# Fitting a minibinder to a Spo0A domain

How can a small helical protein cover exposed hydrophobic side chains while satisfying the charged and polar groups around them? That is the problem posed by this site on the sporulation initiation factor Spo0A C-terminal domain-containing protein from Erysipelotrichaceae.

Target sequence: MKFDGKYDKVIQEIAEEEGITVQDVRIYMEEAIEKAYSANNPSFMKMFGYKKPTIEEFIEIVTMNLQKSRS

Starting 78-residue binder: SREAALASAIFDLMVSSRKSTLDSGKDVSPKEFGKQFKAEVERLMAEMGFTDEAEIKRTLLQVVPLGRLTYALAKAAQ

The predicted pose of the binder on its target:
Amino acid sequence: MKFDGKYDKVIQEIAEEEGITVQDVRIYMEEAIEKAYSANNPSFMKMFGYKKPTIEEFIEIVTMNLQKSRS
Amino acid sequence: SREAALASAIFDLMVSSRKSTLDSGKDVSPKEFGKQFKAEVERLMAEMGFTDEAEIKRTLLQVVPLGRLTYALAKAAQ
């Protein structure tokens, strides 16, 4: 994986900055994804095929979609 | 609903803010991106009439980490 350890470092930094646990940061991010999914945003649904992604899938697909499907 | 509209607008903002920052040619760290995205979400929420401080804080905790991570991944992939 070309991003091995990068998720963990950024998540750890955020947890320290906010005074919460790494698991709390992950839970918050899952909630954000859930809200975006439930909002039925057309771009979101196009990116993820009407499925709710994992955190890792969200990040990877959003990144790749900028370069792949929209120039 | 107003909450759905906000969630949709934040998602669009996350994608556009990341693209605009990467296209700028400036070397913006993921932490710096997180700070600018936080300010953008705060402004968006105020414009949409979300003024409850606890709700704003929880929303920021949910979306800013995600925006920061998506930026970090995109930056590393350049």

All structures and changes in binding here are predicted, not measured. Each mutant is made from and compared with the current lead, the best design so far, initially the starting binder. Changes are always in the binder, and target residues are marked as such.

## Mutant 1

Is Asp12His + Ala72Tyr expected to keep, gain or lose binding?

It is likely to keep it, and the lead stands. His12, in the first helix, preserves the hydrogen bond to target Asn41. Tyr72, in the third, rests against target Lys6 and Val10, which alanine only grazes, but neighbouring Ala76 loses target Lys6.

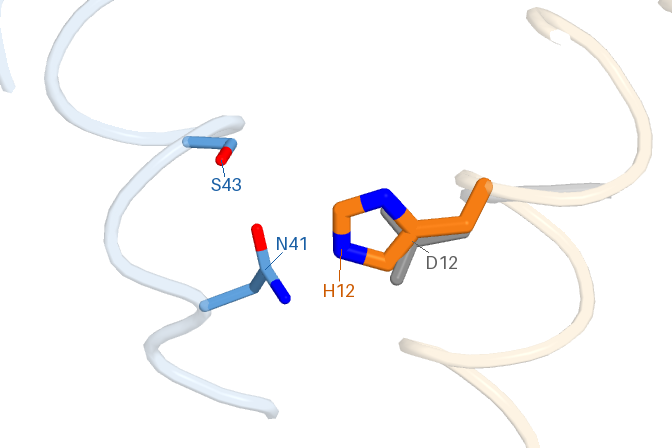
Asp12His near target Asn41 and Ser43, with the old side chain gray, the new one orange and target residues blue. In every panel, a dashed line is a polar contact in that particular model; the text goes by what most predictions agree on, which may be fewer bonds.

## Mutant 2

Does Ser8Thr + Phe11Met lose predicted affinity?

Yes, so neither change is kept. Phe11 lies against target Ala36, Asn41, Ser43, Phe44, Met47 and Phe58; methionine retains only the last. Positions 8 and 12 also lose their hydrogen bonds to target Asn41. A flexible chain may fill this patch less well than a ring, though Thr8 could share the blame.

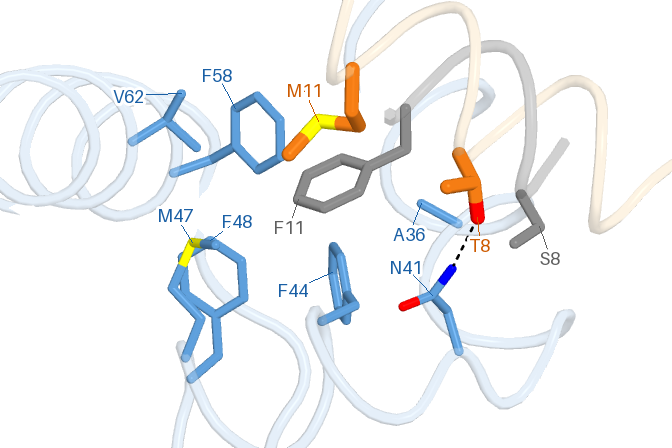
Phe11Met and Ser8Thr with target Asn41, Phe44, Met47 and Phe58.

## Mutant 3

Would dropping Arg18Ile + Leu66Phe mean missing a better binder?

No, predicted binding is about the same, and the lead stays. Phe66 adds target Ala32, Ile55 and Ile59 to leucine's partners, target Met29, Ile33 and Phe58. However, Thr70 loses its packing, and Ile18 gives up arginine's hydrogen bond to the target Val62 backbone. Gains and losses may cancel.

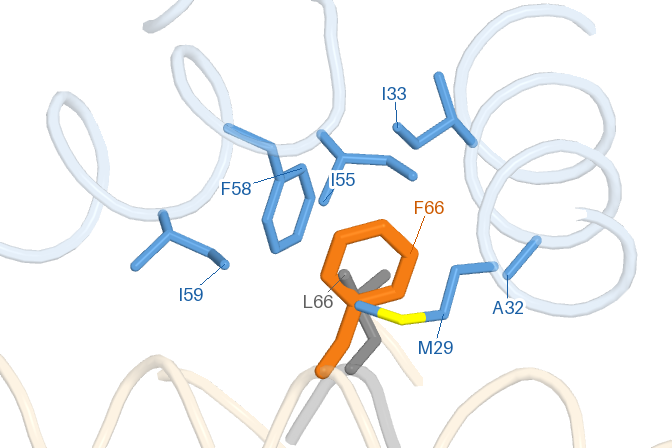
Leu66Phe among target Met29, Ala32, Ile33, Ile55, Phe58 and Ile59.

## Mutant 4

What should Ser8Ala + Ala77Ile do to binding?

The prediction barely moves, leaving the lead in place. Ala8 retains the backbone hydrogen bond to target Asn41, suggesting that serine's hydroxyl is dispensable. Near the binder's C-terminus, Ile77 newly reaches target Thr63 and Gln67 without evident benefit.

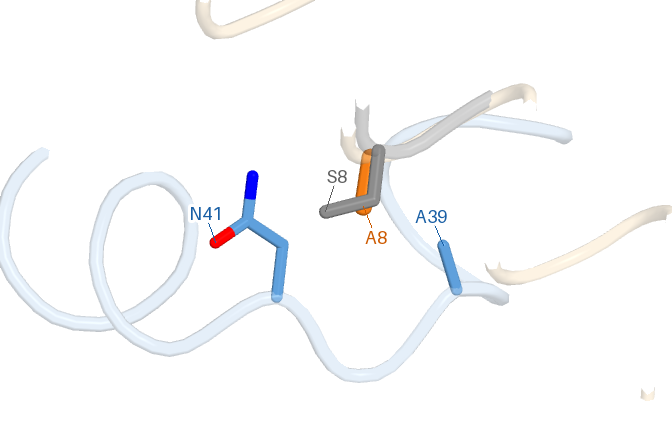
Ser8Ala beside target Ala39 and Asn41.

## Mutant 5

Does Asp12Lys + Arg58Lys weaken binding?

Yes, predicted binding falls sharply, and the pair is discarded. In the lead, Asp12 hydrogen-bonds to target Asn41 and Arg58 forms a salt bridge with target Glu31. The mutant cannot be placed reliably on the target, so contacts cannot explain the loss or assign it to either lysine.

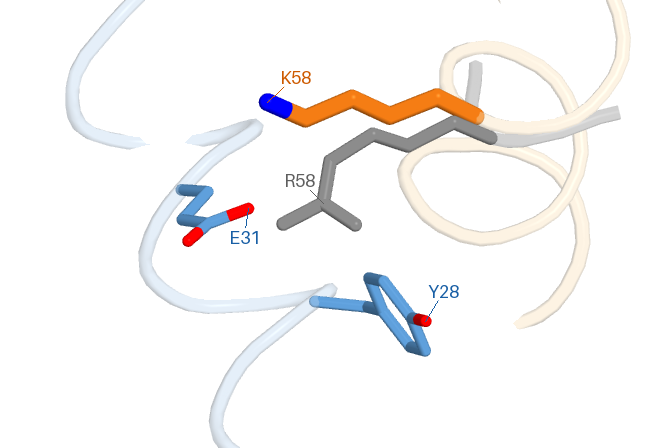
Arg58Lys with target Tyr28 and Glu31.

## Mutant 6

Would setting aside Leu61Ile + Leu73Asn sacrifice an improvement?

Yes, it is predicted to bind better and becomes the current lead. Both changes lie in the third helix. Ile61 adds target Ile20 to its contacts with target Glu18 and Tyr28. Asn73 gives up target Phe3 but hydrogen-bonds to target Tyr7 and Thr63. An amide plausibly suits these hydroxyl-bearing neighbours, although neither change is isolated.

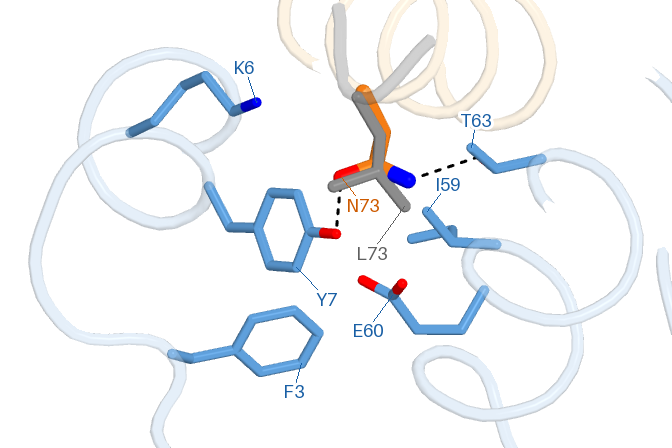
Leu73Asn among target Phe3, Lys6, Tyr7, Ile59, Glu60 and Thr63.

## Mutant 7

Is Gln62Glu + Gly67Ala likely to keep, gain or lose binding?

It should keep it, without displacing the lead. Glutamine at 62 hydrogen-bonds to both target Glu31 and Lys35. Glutamate forms a salt bridge with the lysine but sits near the like-charged acid, and Arg58 loses its bridge to that acid. These effects may offset each other. Ala67 makes no lasting target contact.

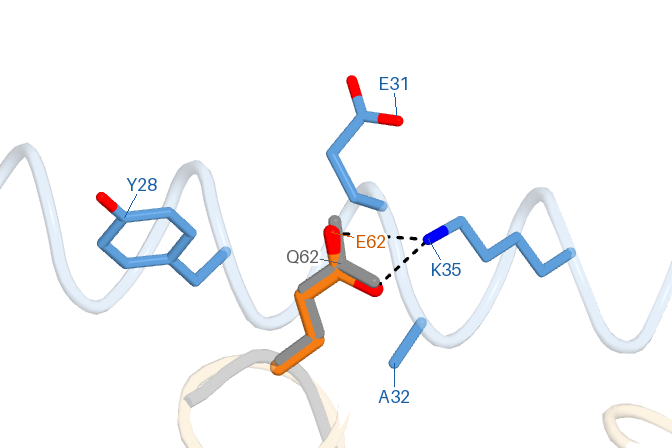
Gln62Glu near target Tyr28, Glu31, Ala32 and Lys35.

## Mutant 8

Does Leu66Tyr + Asn73His cost affinity?

Yes, the predicted loss is large, and the lead is retained. Tyr66 hydrogen-bonds to the target Met29 backbone but brings a hydroxyl into a hydrophobic pocket that earlier accepted phenylalanine. His73 exchanges hydrogen bonds to target Tyr7 and Thr63 for one to target Glu60. Either the cost of burying the hydroxyl or that exchange could be responsible.

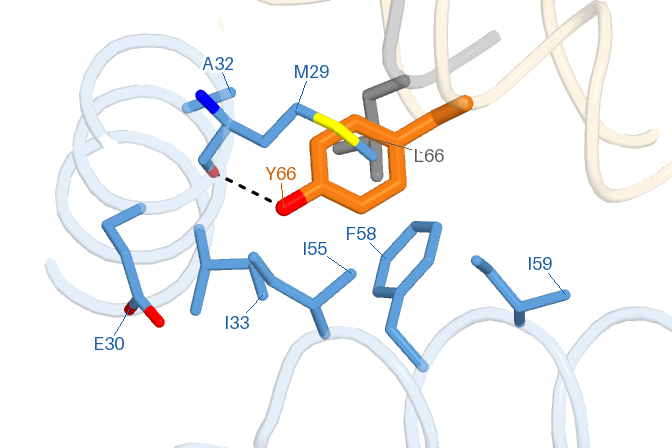
Leu66Tyr among target Met29, Ala32, Ile33, Ile55 and Phe58.

## Mutant 9

Would leaving out Arg18Ile + Gln62Glu mean overlooking a better binder?

Yes, predicted binding improves greatly, and this becomes the current lead. Ile18 keeps contact with target Leu66 while releasing target Val62, and the Leu22 backbone gains a hydrogen bond to target Arg70. Glu62 pairs with target Lys35, now without a close approach to target Glu31. Arg58 shifts from that acid to target Tyr28.

Each change appeared earlier in a neutral mutant with a different partner. The gain may therefore depend on the combination or background, and the contacts do not fully explain its size.

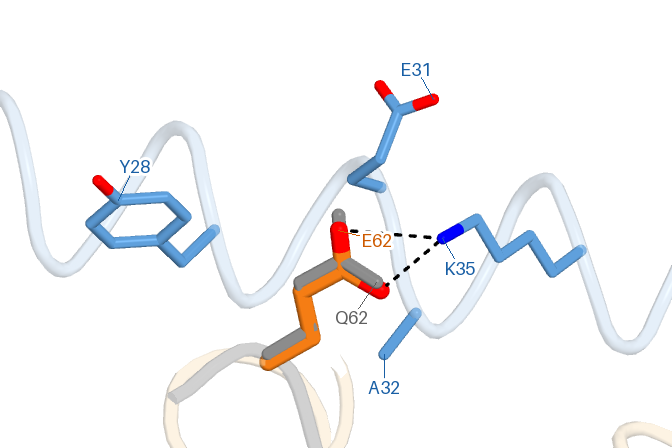
Gln62Glu with target Tyr28, Glu31, Ala32 and Lys35.

## Mutant 10

How is Val15Ile + Leu22Phe expected to affect binding?

Hardly at all, so the lead stays. Ile15 settles against target Val62, which valine only brushes. Phe22 lies against target Arg70, but the backbone hydrogen bond there and Asp23's salt bridge to it disappear. Added packing seems merely to replace polar contacts.

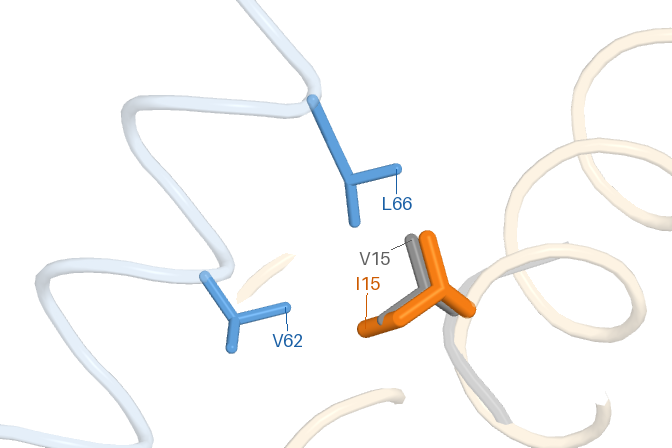
Val15Ile beside target Val62 and Leu66.

## Mutant 11

Does Ala4Gln + Met14Ile lose affinity?

No, predicted affinity is preserved, and the lead is unchanged. Near the binder's N-terminus, Gln4 adds a hydrogen bond to the target Ser38 backbone. The shorter, branched Ile14 scarcely reaches target Phe58, against which methionine rests. The two may balance, or both may matter little.

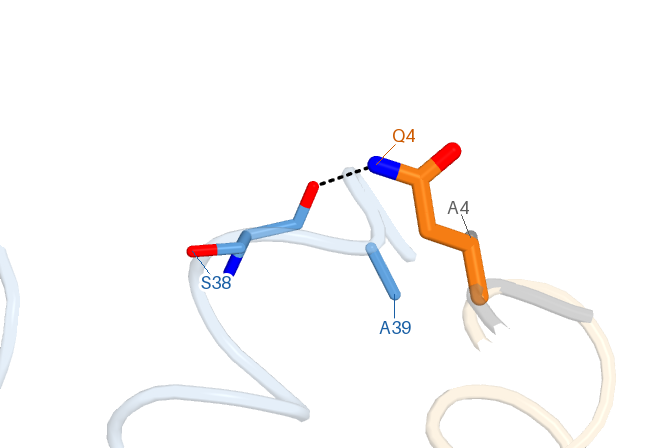
Ala4Gln beside target Ser38 and Ala39.

## Mutant 12

Would omitting Ser20Lys + Ile61Leu forfeit a gain?

No, modelled binding is similar, and the lead holds. Position 20 has no persistent target contact with either residue. Restoring Leu61 loses only target Ile20. This hints that Asn73 contributed more to mutant 6, though the background now differs.

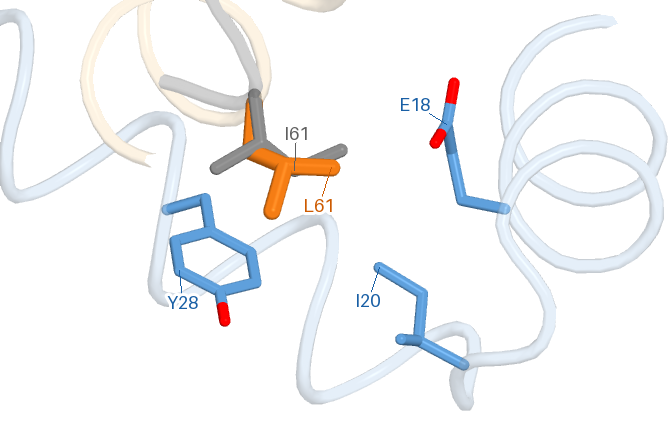
Ile61Leu near target Glu18, Ile20 and Tyr28.

## Mutant 13

Should Ala4Lys + Val15Asn keep, gain or lose binding?

It is likely to keep it, and neither change is adopted. Lys4 touches target Ala39 as alanine does, while Asn15 only skims target Met47, Val62 and Leu66. Such light contact may explain why both positions accept polar residues.

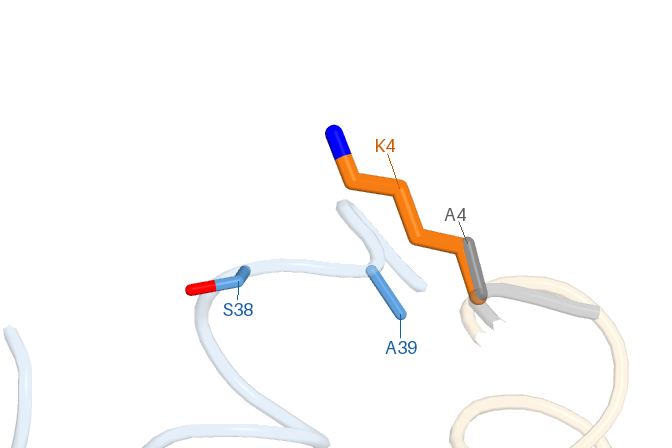
Ala4Lys beside target Ser38 and Ala39.

## Mutant 14

Is affinity lost with Lys19Arg + Glu62Lys?

No, computed affinity holds, as does the lead. Lys62 switches the salt bridge to target Glu31 and now faces like charge at target Lys35. With opposite charges adjacent, either sign apparently finds a partner. Arg19 adds a hydrogen bond to the target Leu66 backbone, while Leu22 loses its bond to target Arg70.

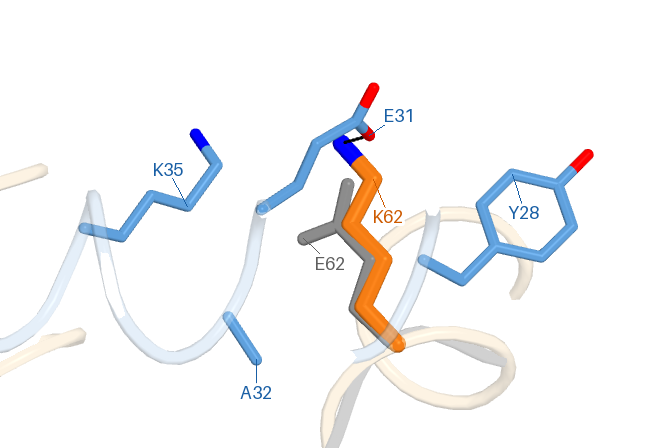
Glu62Lys near target Tyr28, Glu31, Ala32 and Lys35.

## Mutant 15

Would discarding Phe11Leu + Arg58Ile mean missing a stronger binder?

No, predicted binding declines, and the lead remains. Leu11 retains target Phe44 and Phe58 but loses target Ser43, Met47 and Phe48. Hydrogen bonds from positions 8 and 12 to target Asn41 vanish, as in mutant 2. This again suggests that the ring seats the first helix, although Ile58 also loses contact with target Tyr28.

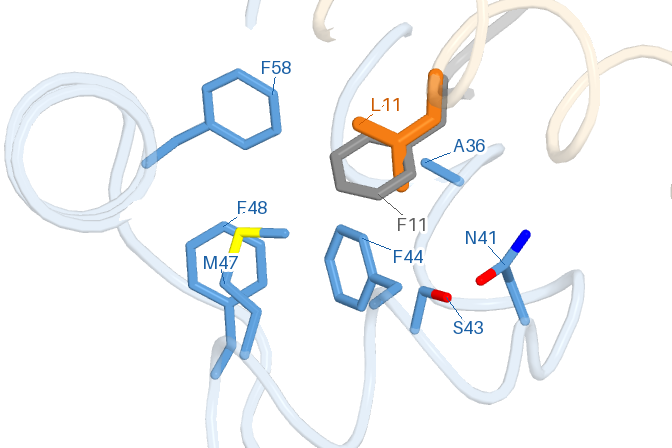
Phe11Leu among target Asn41, Ser43, Phe44, Met47, Phe48 and Phe58.

## Mutant 16

What is the expected effect of Ala7Pro + Val15Leu?

Binding is likely to stay about level, so the lead is kept. Proline can distort a helix, yet Pro7 still meets target Lys35. Leu15 reaches target Met47 and Val62, perhaps compensating as Ala4 loses target Ala39 and Phe11 loses target Phe48.

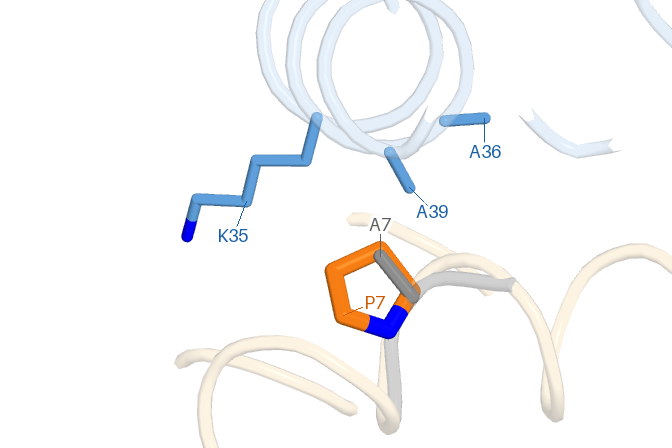
Ala7Pro near target Lys35, Ala36 and Ala39.

## What this target wants

The best design is mutant 9, carrying Arg18Ile + Leu61Ile + Gln62Glu + Leu73Asn. It is predicted to bind far better than the start, with a confidently modelled interface.

Final sequence: SREAALASAIFDLMVSSIKSTLDSGKDVSPKEFGKQFKAEVERLMAEMGFTDEAEIKRTLIEVVPLGRLTYANAKAAQ

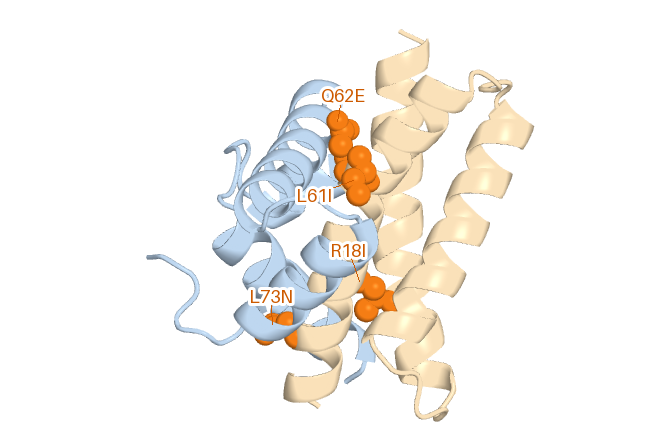
The final complex, with the target pale blue, the binder pale orange and side chains that differ from the start as orange spheres.

The predictions favor two hydrophobic anchors on the binder: phenylalanine at 11, against target Phe44, Met47 and Phe58, and leucine or phenylalanine at 66, against target Met29 and Ile33. Pro65 and Leu69 extend the nonpolar contact, and Arg68 pairs with target Glu13 and Glu17, though these three are never varied.

Around this core, they favor Asn73 among polar partners, Ile18 together with Glu62, an aliphatic residue at 61, and hydrogen bonds from positions 8 and 12 to target Asn41. Lysine also serves at 62, and positions 4 and 15 are permissive.

They disfavor replacing Phe11 with methionine or leucine, and the pairs Leu66Tyr + Asn73His and Asp12Lys + Arg58Lys, although every loss involves two changes. Extra bulk at the margins brings no clear predicted gain.